A binder gains little from a polar contact unless it repays the water that contact displaces, and on a flexible loop it must also pay to hold its partner still. That is the problem at this site, where charged, polar and aromatic side chains mingle. The target is a peptidase C39 domain-containing protein from the FCB group of bacteria, possibly a single domain of it.

Target sequence: MVKKFAIKQPKPQAAVIGKPQERIVFGFSELRPYSYVNCHNDSSFFISFFERLKKLSSLDWNTVNTSARHSFGFEKMQADSLTAAAKQHVPVGMTSLMVFRASGDNHVFLGYRDNNVFQVIFIEYNFGDVYFHGKK

The binder is a 120-residue nanobody, numbered sequentially along its chain and not by an antibody scheme.

Starting sequence: QVQLVETGGGLVQAGGSLRLSCAASGNISSINIMGWFRQAPGKQRELVAAINSRGNTYYADSVKGRFTISRDNTKGSVYLQMNSLKPEDTAVYYCAASSEGFRKERDAYWGRGTQVTVSS

Structure prediction before any mutation:
Amino acid sequence: MVKKFAIKQPKPQAAVIGKPQERIVFGFSELRPYSYVNCHNDSSFFISFFERLKKLSSLDWNTVNTSARHSFGFEKMQADSLTAAAKQHVPVGMTSLMVFRASGDNHVFLGYRDNNVFQVIFIEYNFGDVYFHGKK
Amino acid sequence: QVQLVETGGGLVQAGGSLRLSCAASGNISSINIMGWFRQAPGKQRELVAAINSRGNTYYADSVKGRFTISRDNTKGSVYLQMNSLKPEDTAVYYCAASSEGFRKERDAYWGRGTQVTVSS
């Protein structure tokens, strides 16, 4: 009598199934018309920002979560530490935001993660429109 | 190059007021953010207040409601009105200016500082 041996199927690889779901997608449906709307005659700012988004969109959230702020990572920021003007634009009930570098070393964009989508709330064009980077 | 000169420091009794002024000269068109830092003996320099070219302001929690930062759009000057002064406000106050912010000290121009002493 020959016993039937079931071939164990490999577990679905989290990397295979999860990678399209884990890649960063940027959403702008919650973008506030604040700060970036003051960009007049500075197309190089937006070109640099789009190149940054292009690079970040090639990464997954695991890479971003383990990266340093000066590389591909982010900082967390309390909504209460924003400027008074920017606080008026923060979604109701939001207490913290994630901060990514937008262009060069010092421009930032801010928002929150919803599943694999990063919802952009602010794109800071004039330094100090949204928050002041002082010594902490 | 930008040069910053602070004035208005001095000795004042607790509960009193002082107004600090900072005049910028040189290539001031490149300045976006101006602010005031302070350093008490044995402590790290801390940001007290800042203002950008659009008038957005920041205040440290320890000074909110007592200090007001402002700038003169025509002179390139920044001011710090300090009311209800406390002994813990005693420090050397430094004016700072930057095109992009105060993330690194080398990214900013600094004044020499002005002493503020608050006594009871």
């Amino acid at each position: 009598m020959v016993k039937k041996f079931a071939i164990k199927q490999p577990k679905p690889q989290a990397a295979v199934i999860g990678k399209p779901q884990e890649r960063i997608v940027f959403g702008f449906s919650e973008l506030r018309p604040y700060s970036y709307v003051n960009c007049h005659n500075d197309s190089s700012f937006f070109i640099s920002f789009f190149e940054r988004l292009k690079k970040l969109s090639s990464l997954d959230w695991n890479t971003v979560n383990t990266s340093a702020r000066h590389s591909f990572g982010f900082e967390k920021m309390q909504a209460d530490s924003l400027t008074a003007a920017a606080k008026q634009h923060v979604p109701v009930g939001m207490t913290s935001l994630m901060v990514f570098r937008a262009s060069g070393d010092n421009h930032v964009f801010l928002g929150y993660r919803d599943n694999n989508v990063f919802q952009v709330i602010f794109i800071e064009y004039n330094f100090g429109d949204v928050y002041f980077h002082g010594k902490k | 190059q930008v040069q910053l000169v602070e004035t208005g420091g001095g000795l004042v009794q607790a509960g009193g007021s002082l107004r600090l002024s900072c005049a910028a000269s040189g290539n001031i068109s490149s300045i976006n953010i101006m602010g005031w830092f302070r350093q008490a003996p044995g402590k790290q320099r801390e940001l007290v207040a800042a203002i950008n070219s659009r008038g957005n302001t920041y205040y440290a929690d320890s000074v909110k409601g007592r200090f007001t930062i402002s700038r003169d759009n025509t002179k390139g000057s920044v001011y710090l009105q300090m009311n209800s002064l406390k002994p813990e406000d005693t420090a050397v106050y430094y004016c700072a200016a930057s095109s992009e912010g105060f993330r690194k000290e080398r990214d900013a121009y600094w004044g020499r500082g002005t002493q503020v002493t608050v006594s009871s």

All structures and effects on binding are computed estimates, and none has been tested by experiment. Each trial makes replacements in the baseline, the best design so far. The first baseline is the starting design, which has no reliably modelled position on the target.

In trial 1, p.Ile33Ser in CDR1, p.Thr57Gly in CDR2 and p.Phe102Asn in CDR3 together make predicted binding weaker. All three remove nonpolar surface, but neither design docks convincingly, so no contact or single replacement can be blamed.

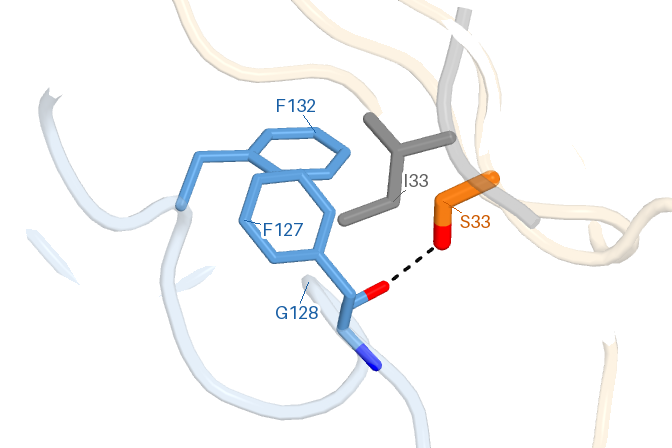
The p.Ile33Ser replacement near target Phe127, Gly128 and Phe132, with the old side chain gray, the new one orange and target residues blue. Dashes in these pictures mark polar contacts in a single prediction; the text counts only contacts that most of the models share.

After p.Asn56Phe in CDR2, trial 2, the binder is predicted to bind more loosely. A ring that cannot hydrogen-bond takes the place of an amide that can, though the placement is too uncertain to show whether that matters.

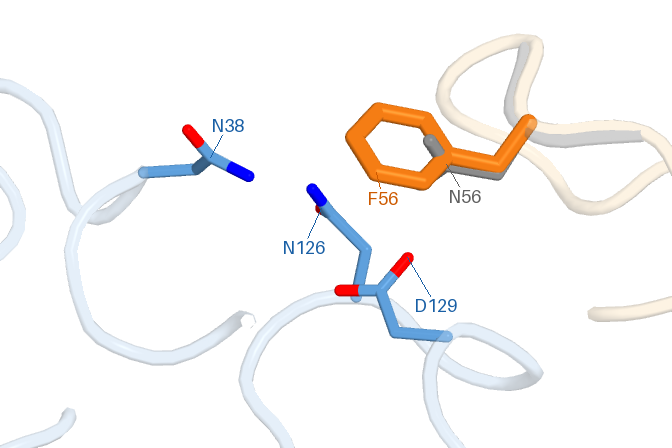
The p.Asn56Phe replacement, designs superposed, with target Asn38, Asn126 and Asp129.

In trial 3, the binder bearing p.Ala50Arg and p.Tyr58Trp in CDR2 and p.Glu100Phe in CDR3 underperforms the baseline in the prediction. Every side chain grows and the net charge becomes more positive, yet no definite interface appears.

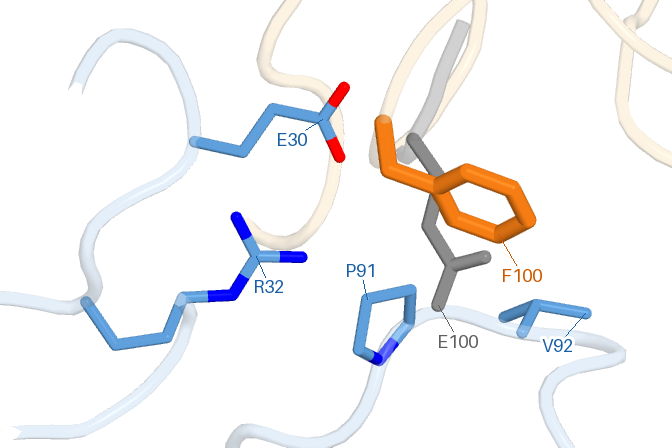
The p.Glu100Phe replacement, designs superposed, with target Glu30, Arg32, Pro91 and Val92.

Trial 4, p.Arg54Gly in CDR2, weakens predicted binding. Glycine removes a long, positive side chain and allows the backbone more freedom. The binder's position remains unresolved, so the cause does too.

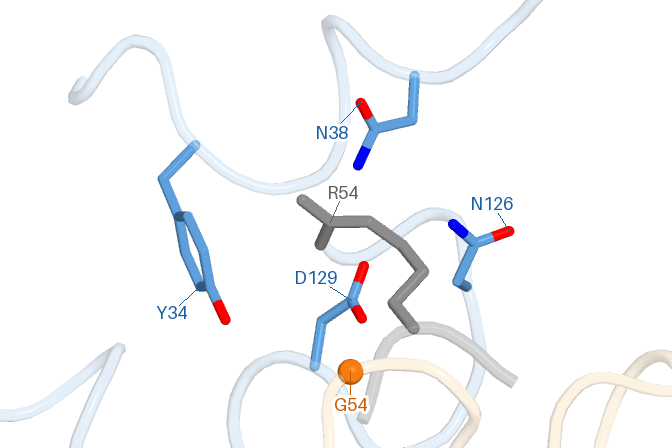
The p.Arg54Gly replacement near target Tyr34, Asn38, Asn126 and Asp129.

After p.Arg103Gln in CDR3, trial 5, the binder is expected to bind about as before. Glutamine drops the charge but keeps a polar tip. With neither design reliably placed, this says little about the position, and the baseline keeps its arginine.

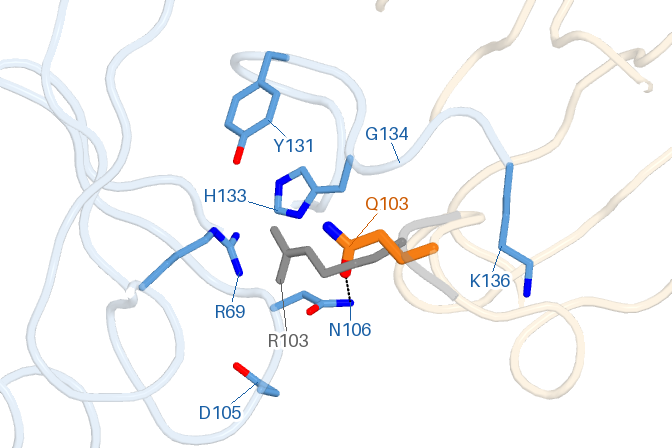
The p.Arg103Gln replacement near target Arg69, Asp105, Asn106 and His133.

The binder bearing p.Asn52Phe in CDR2, trial 6, falls short of the baseline in predicted binding. The larger, nonpolar side chain yields no dependable contacts from which to read a reason.

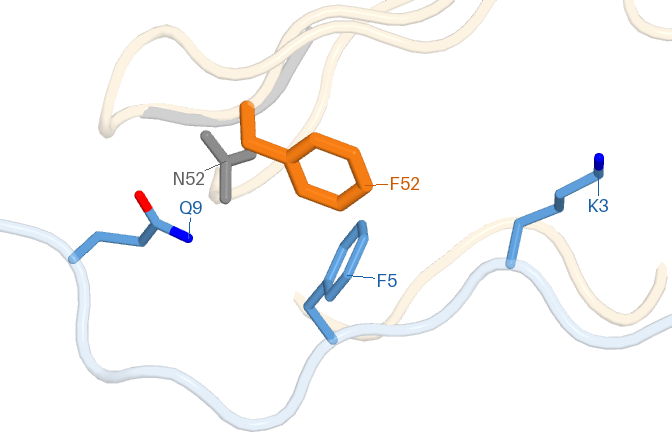
The p.Asn52Phe replacement, designs superposed, with target Lys3, Phe5 and Gln9.

In trial 7, p.Asn32Tyr in CDR1 makes modelled binding weaker. Tyrosine can still hydrogen-bond, but at a much longer reach than asparagine, and the binder again fails to settle anywhere.

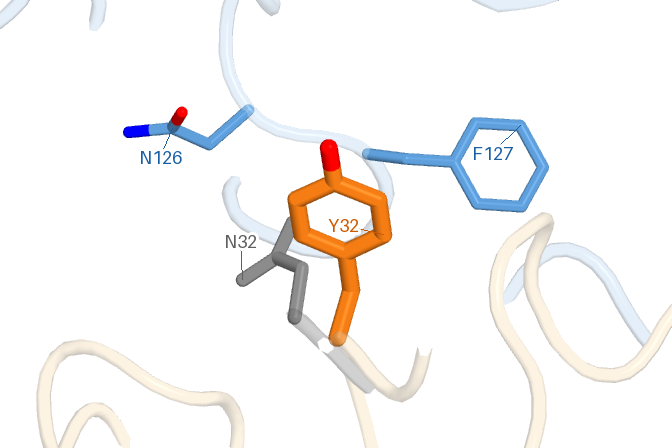
The p.Asn32Tyr replacement near target Asn126 and Phe127.

After p.Arg54Asp, trial 8, the prediction is for looser binding. Reversing the charge at this CDR2 position leaves the docking as uncertain as removing the side chain does.

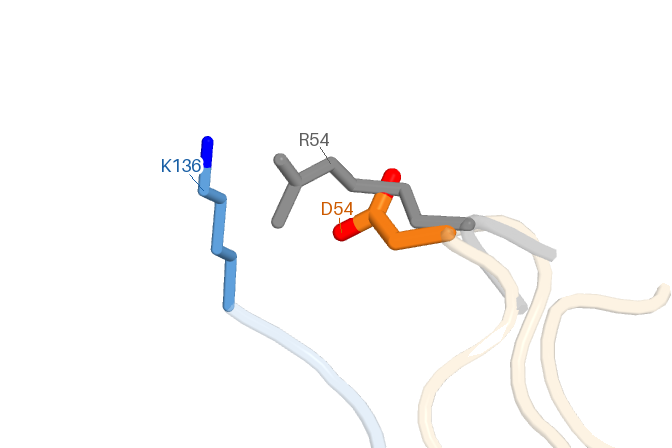
The p.Arg54Asp replacement, designs superposed, with target Lys136.

In trial 9, the binder bearing p.Asn52Tyr and p.Tyr58Leu in CDR2 and p.Phe102Tyr in CDR3 does less well than the baseline in the model. No trustworthy interface emerges to separate their effects, and the starting design remains the baseline.

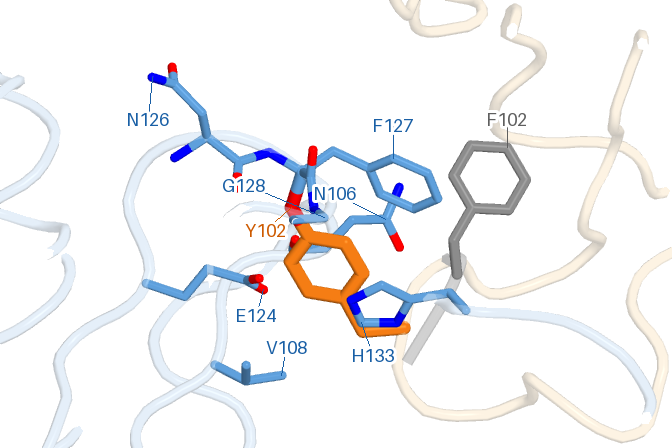
The p.Phe102Tyr replacement, designs superposed, with target Asn106, Glu124, Phe127 and His133.

Trial 10, p.Arg54Asn, makes predicted binding stronger. The binder now takes a defined position, with the new Asn54 hydrogen-bonded to target Asp129. A short, neutral donor plausibly suits this spot: glycine has no side chain to offer, aspartate would repel the target's carboxylate, and arginine may be too long despite its complementary charge. This design becomes the baseline.

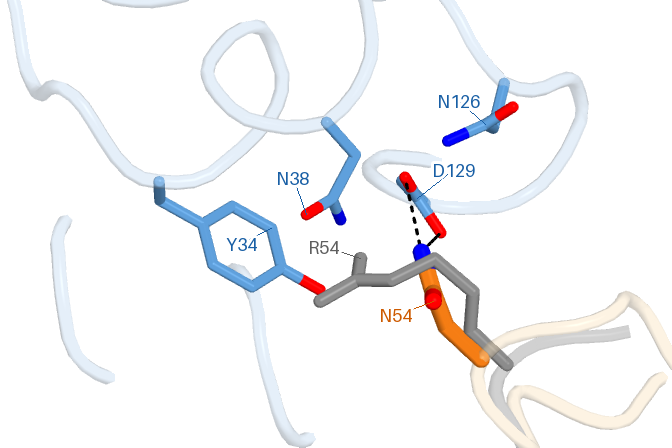
The p.Arg54Asn replacement near target Tyr34, Asn38, Asn126 and Asp129.

After p.Asn52Asp and p.Tyr58Ser in CDR2 and p.Arg103Gly in CDR3, trial 11, the binder is predicted to bind far more loosely. In the baseline, Asn52 hydrogen-bonds to target Asp129 and the backbone of Phe127, while Tyr58 lies against target Phe132 and Lys135. Binder Arg103 rests on target Asp105 and hydrogen-bonds to its backbone and to His133, although it sits near the like charge of target Arg69.

The variant loses its defined position. Placing an acid beside target Asp129, removing a ring and deleting the arginine side chain could each be costly, and the trial cannot apportion the loss.

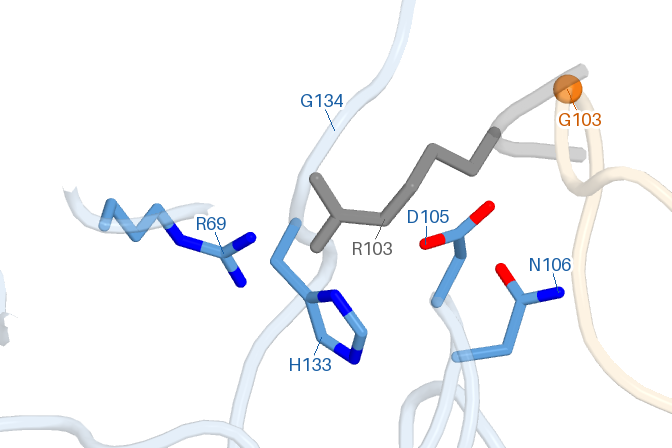
The p.Arg103Gly replacement, designs superposed, with target Arg69, Asp105, Asn106 and His133.

The binder bearing p.Glu100Arg in CDR3, trial 12, underperforms the baseline in predicted binding. Glu100 lies against target Asn106, whereas with arginine the binder can no longer be placed reliably. A positive charge looks reasonable near target Asp105, and the contacts do not explain the decline.

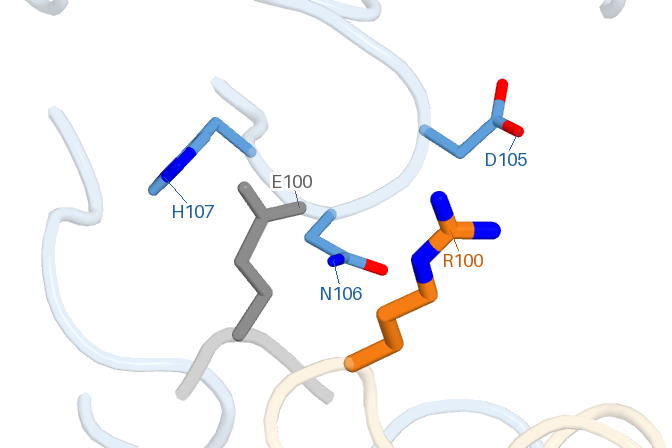
The p.Glu100Arg replacement near target Asp105, Asn106 and His107.

In trial 13, p.Lys104Glu in CDR3 makes predicted binding much weaker. The baseline's Lys104 forms a salt bridge with target Asp105. Glutamate presumably turns that attraction into repulsion, and the model loses its settled interface.

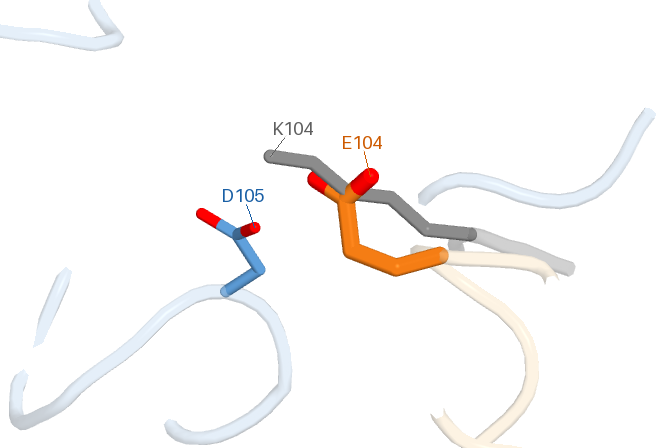
The p.Lys104Glu replacement, designs superposed, with target Asp105.

After p.Arg103Leu, trial 14, the binder is expected to bind much more loosely. Leucine relieves the like-charge approach to target Arg69, but its side chain cannot hydrogen-bond to target Asp105 or His133, and the docking becomes uncertain. Polarity may matter more here than charge. That would fit the glycine and glutamine results too, although glutamine is tried only in the starting design.

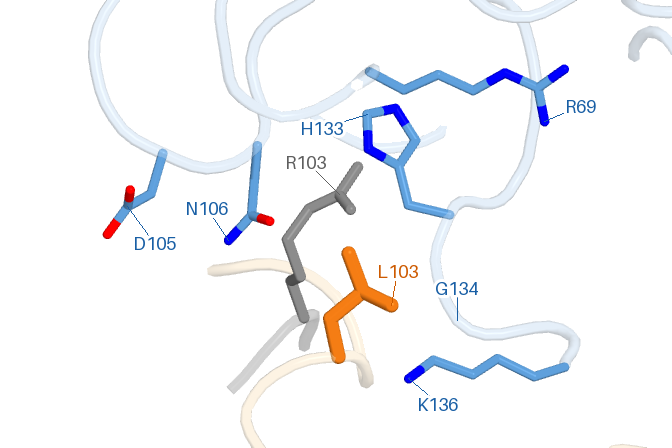
The p.Arg103Leu replacement near target Arg69, Asp105, Asn106 and His133.

In trial 15, the binder bearing p.Ile33Met in CDR1, p.Tyr58His in CDR2 and p.Glu100Arg in CDR3 far outperforms the baseline in the prediction. Arg100 trades the glutamate's contact with target Asn106 for a salt bridge and a backbone hydrogen bond to target Asp105, and it lies along both Asp105 and Phe127. Met33 only grazes target Phe127, Gly128 and Phe132, where isoleucine presses on both rings. His58 keeps the contact with target Phe132 but not Lys135.

The rest of the interface shifts as well. Binder Asn32 gains a hydrogen bond to the backbone of target Phe127, framework Leu47 meets target Phe132, and binder Asn56 moves from Phe132 to target Thr83. Binder Arg103 stops resting on target Asp105, and Lys104 gives up its salt bridge there.

Since p.Glu100Arg alone lowers predicted binding, its value appears to depend on one or both companions, perhaps because they let the binder reseat. No single replacement earns the credit, and all three enter the baseline.

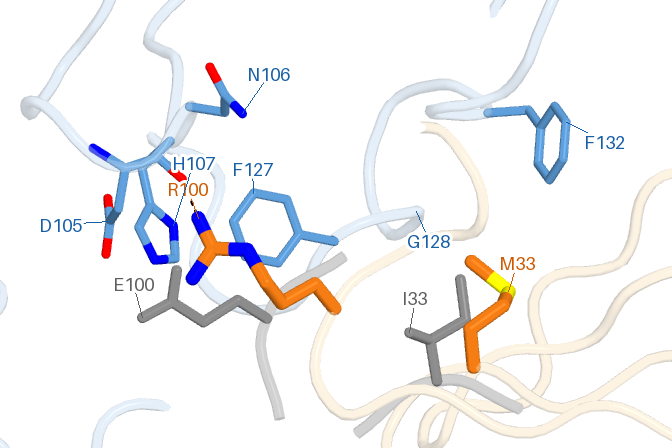
The p.Glu100Arg and p.Ile33Met replacements near target Asp105, Asn106, Phe127 and Phe132.

Trial 16, p.Ser53Ile in CDR2, strengthens predicted binding. Serine scarcely reaches target Asn126, while isoleucine sits firmly against it, and neighbouring binder Asn52 gains contact with target Gly128. The branched side chain probably fills a gap, since even a polar residue offers surface to pack against. The baseline takes Ile53.

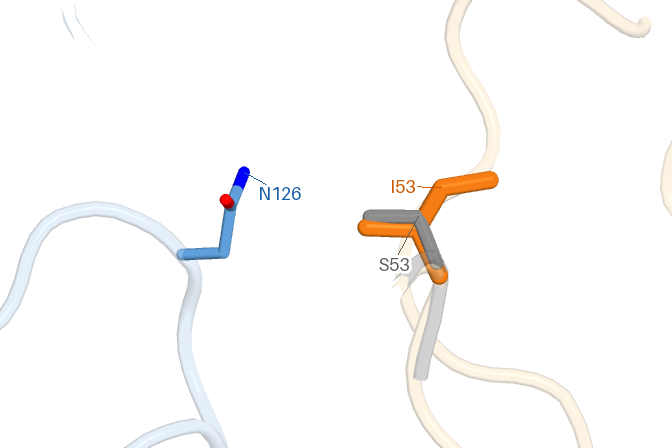
The p.Ser53Ile replacement beside target Asn126.

After p.Asn32Val in CDR1, p.Asn56Thr in CDR2 and p.Arg100Lys in CDR3, trial 17, the binder is predicted to bind far more loosely. Val32 touches target Asn126 but loses the hydrogen bond to the Phe127 backbone. Thr56 still meets target Thr83, without asparagine's packing and hydrogen bond to Asp129. Lys100 makes a backbone hydrogen bond with target Asn106 in place of arginine's salt bridge to Asp105 and its contact with Phe127.

Elsewhere, binder Met33 settles against target Phe127, and binder Arg103 gains a salt bridge to target Glu75 and a backbone pairing with His133. These gains do not compensate. Keeping similar size or charge seems insufficient where polar groups must line up, though the replacements cannot be judged separately.

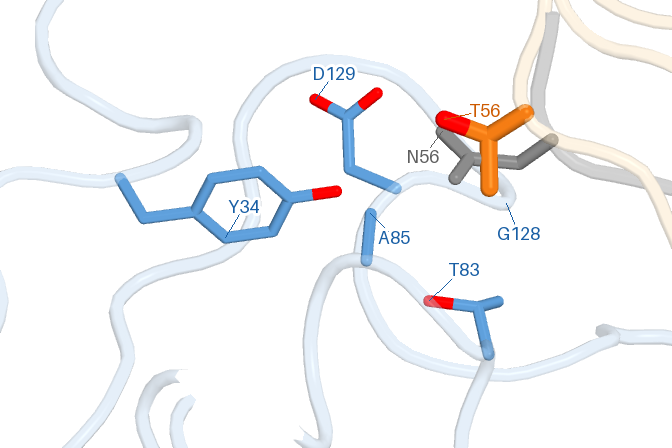
The p.Asn56Thr replacement near target Thr83, Ala85, Gly128 and Asp129.

The binder bearing p.Ala50Tyr in CDR2, trial 18, falls far below the baseline in predicted binding. The alanine methyl group sits against target Phe132, and with tyrosine the binder has no dependable position. There is probably no room for another ring, a reading also compatible with the arginine tried here in trial 3.

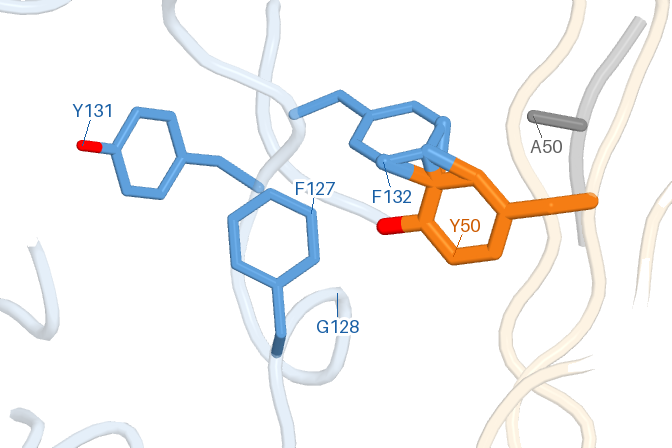
The p.Ala50Tyr replacement near target Phe127, Gly128, Tyr131 and Phe132.

The best design overall is that of trial 16, carrying p.Ile33Met, p.Ser53Ile, p.Arg54Asn, p.Tyr58His and p.Glu100Arg. Its interface is modelled with confidence, and its predicted binding is far better than that of the starting design.

Final sequence: QVQLVETGGGLVQAGGSLRLSCAASGNISSINMMGWFRQAPGKQRELVAAININGNTHYADSVKGRFTISRDNTKGSVYLQMNSLKPEDTAVYYCAASSRGFRKERDAYWGRGTQVTVSS

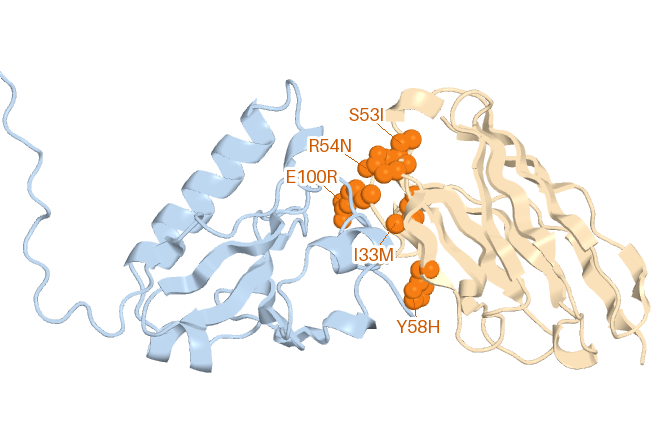
The final complex, with the target pale blue, the binder pale orange and side chains that differ from the start as orange spheres.

The predictions favor a binder that grips the target loop from Asn126 to His133 and also reaches Asp105. Target Phe132 is the nonpolar centre, surrounded by binder Met33, Leu47, Ala50, His58 and Phe102, whose backbone also pairs with target His133. Position 50 appears to need a small side chain.

Along the polar part of the loop, the models favor short, neutral amides. Binder Asn52, Asn54 and Asn56 hydrogen-bond to target Asp129, Asn32 and Asn52 to the Phe127 backbone, and Asn54 to Asn126, against which the branched Ile53 also rests. Target Asp105 is best served by a positive partner, here Arg100, which is favored only in the company of Met33 and His58.

The predictions argue against acids facing target Asp129 or Asp105, and against aromatic rings at binder positions 32, 50, 52 and 56. They also caution against leucine at 103 and glutamate at 104, though both results come from an earlier arrangement of the interface.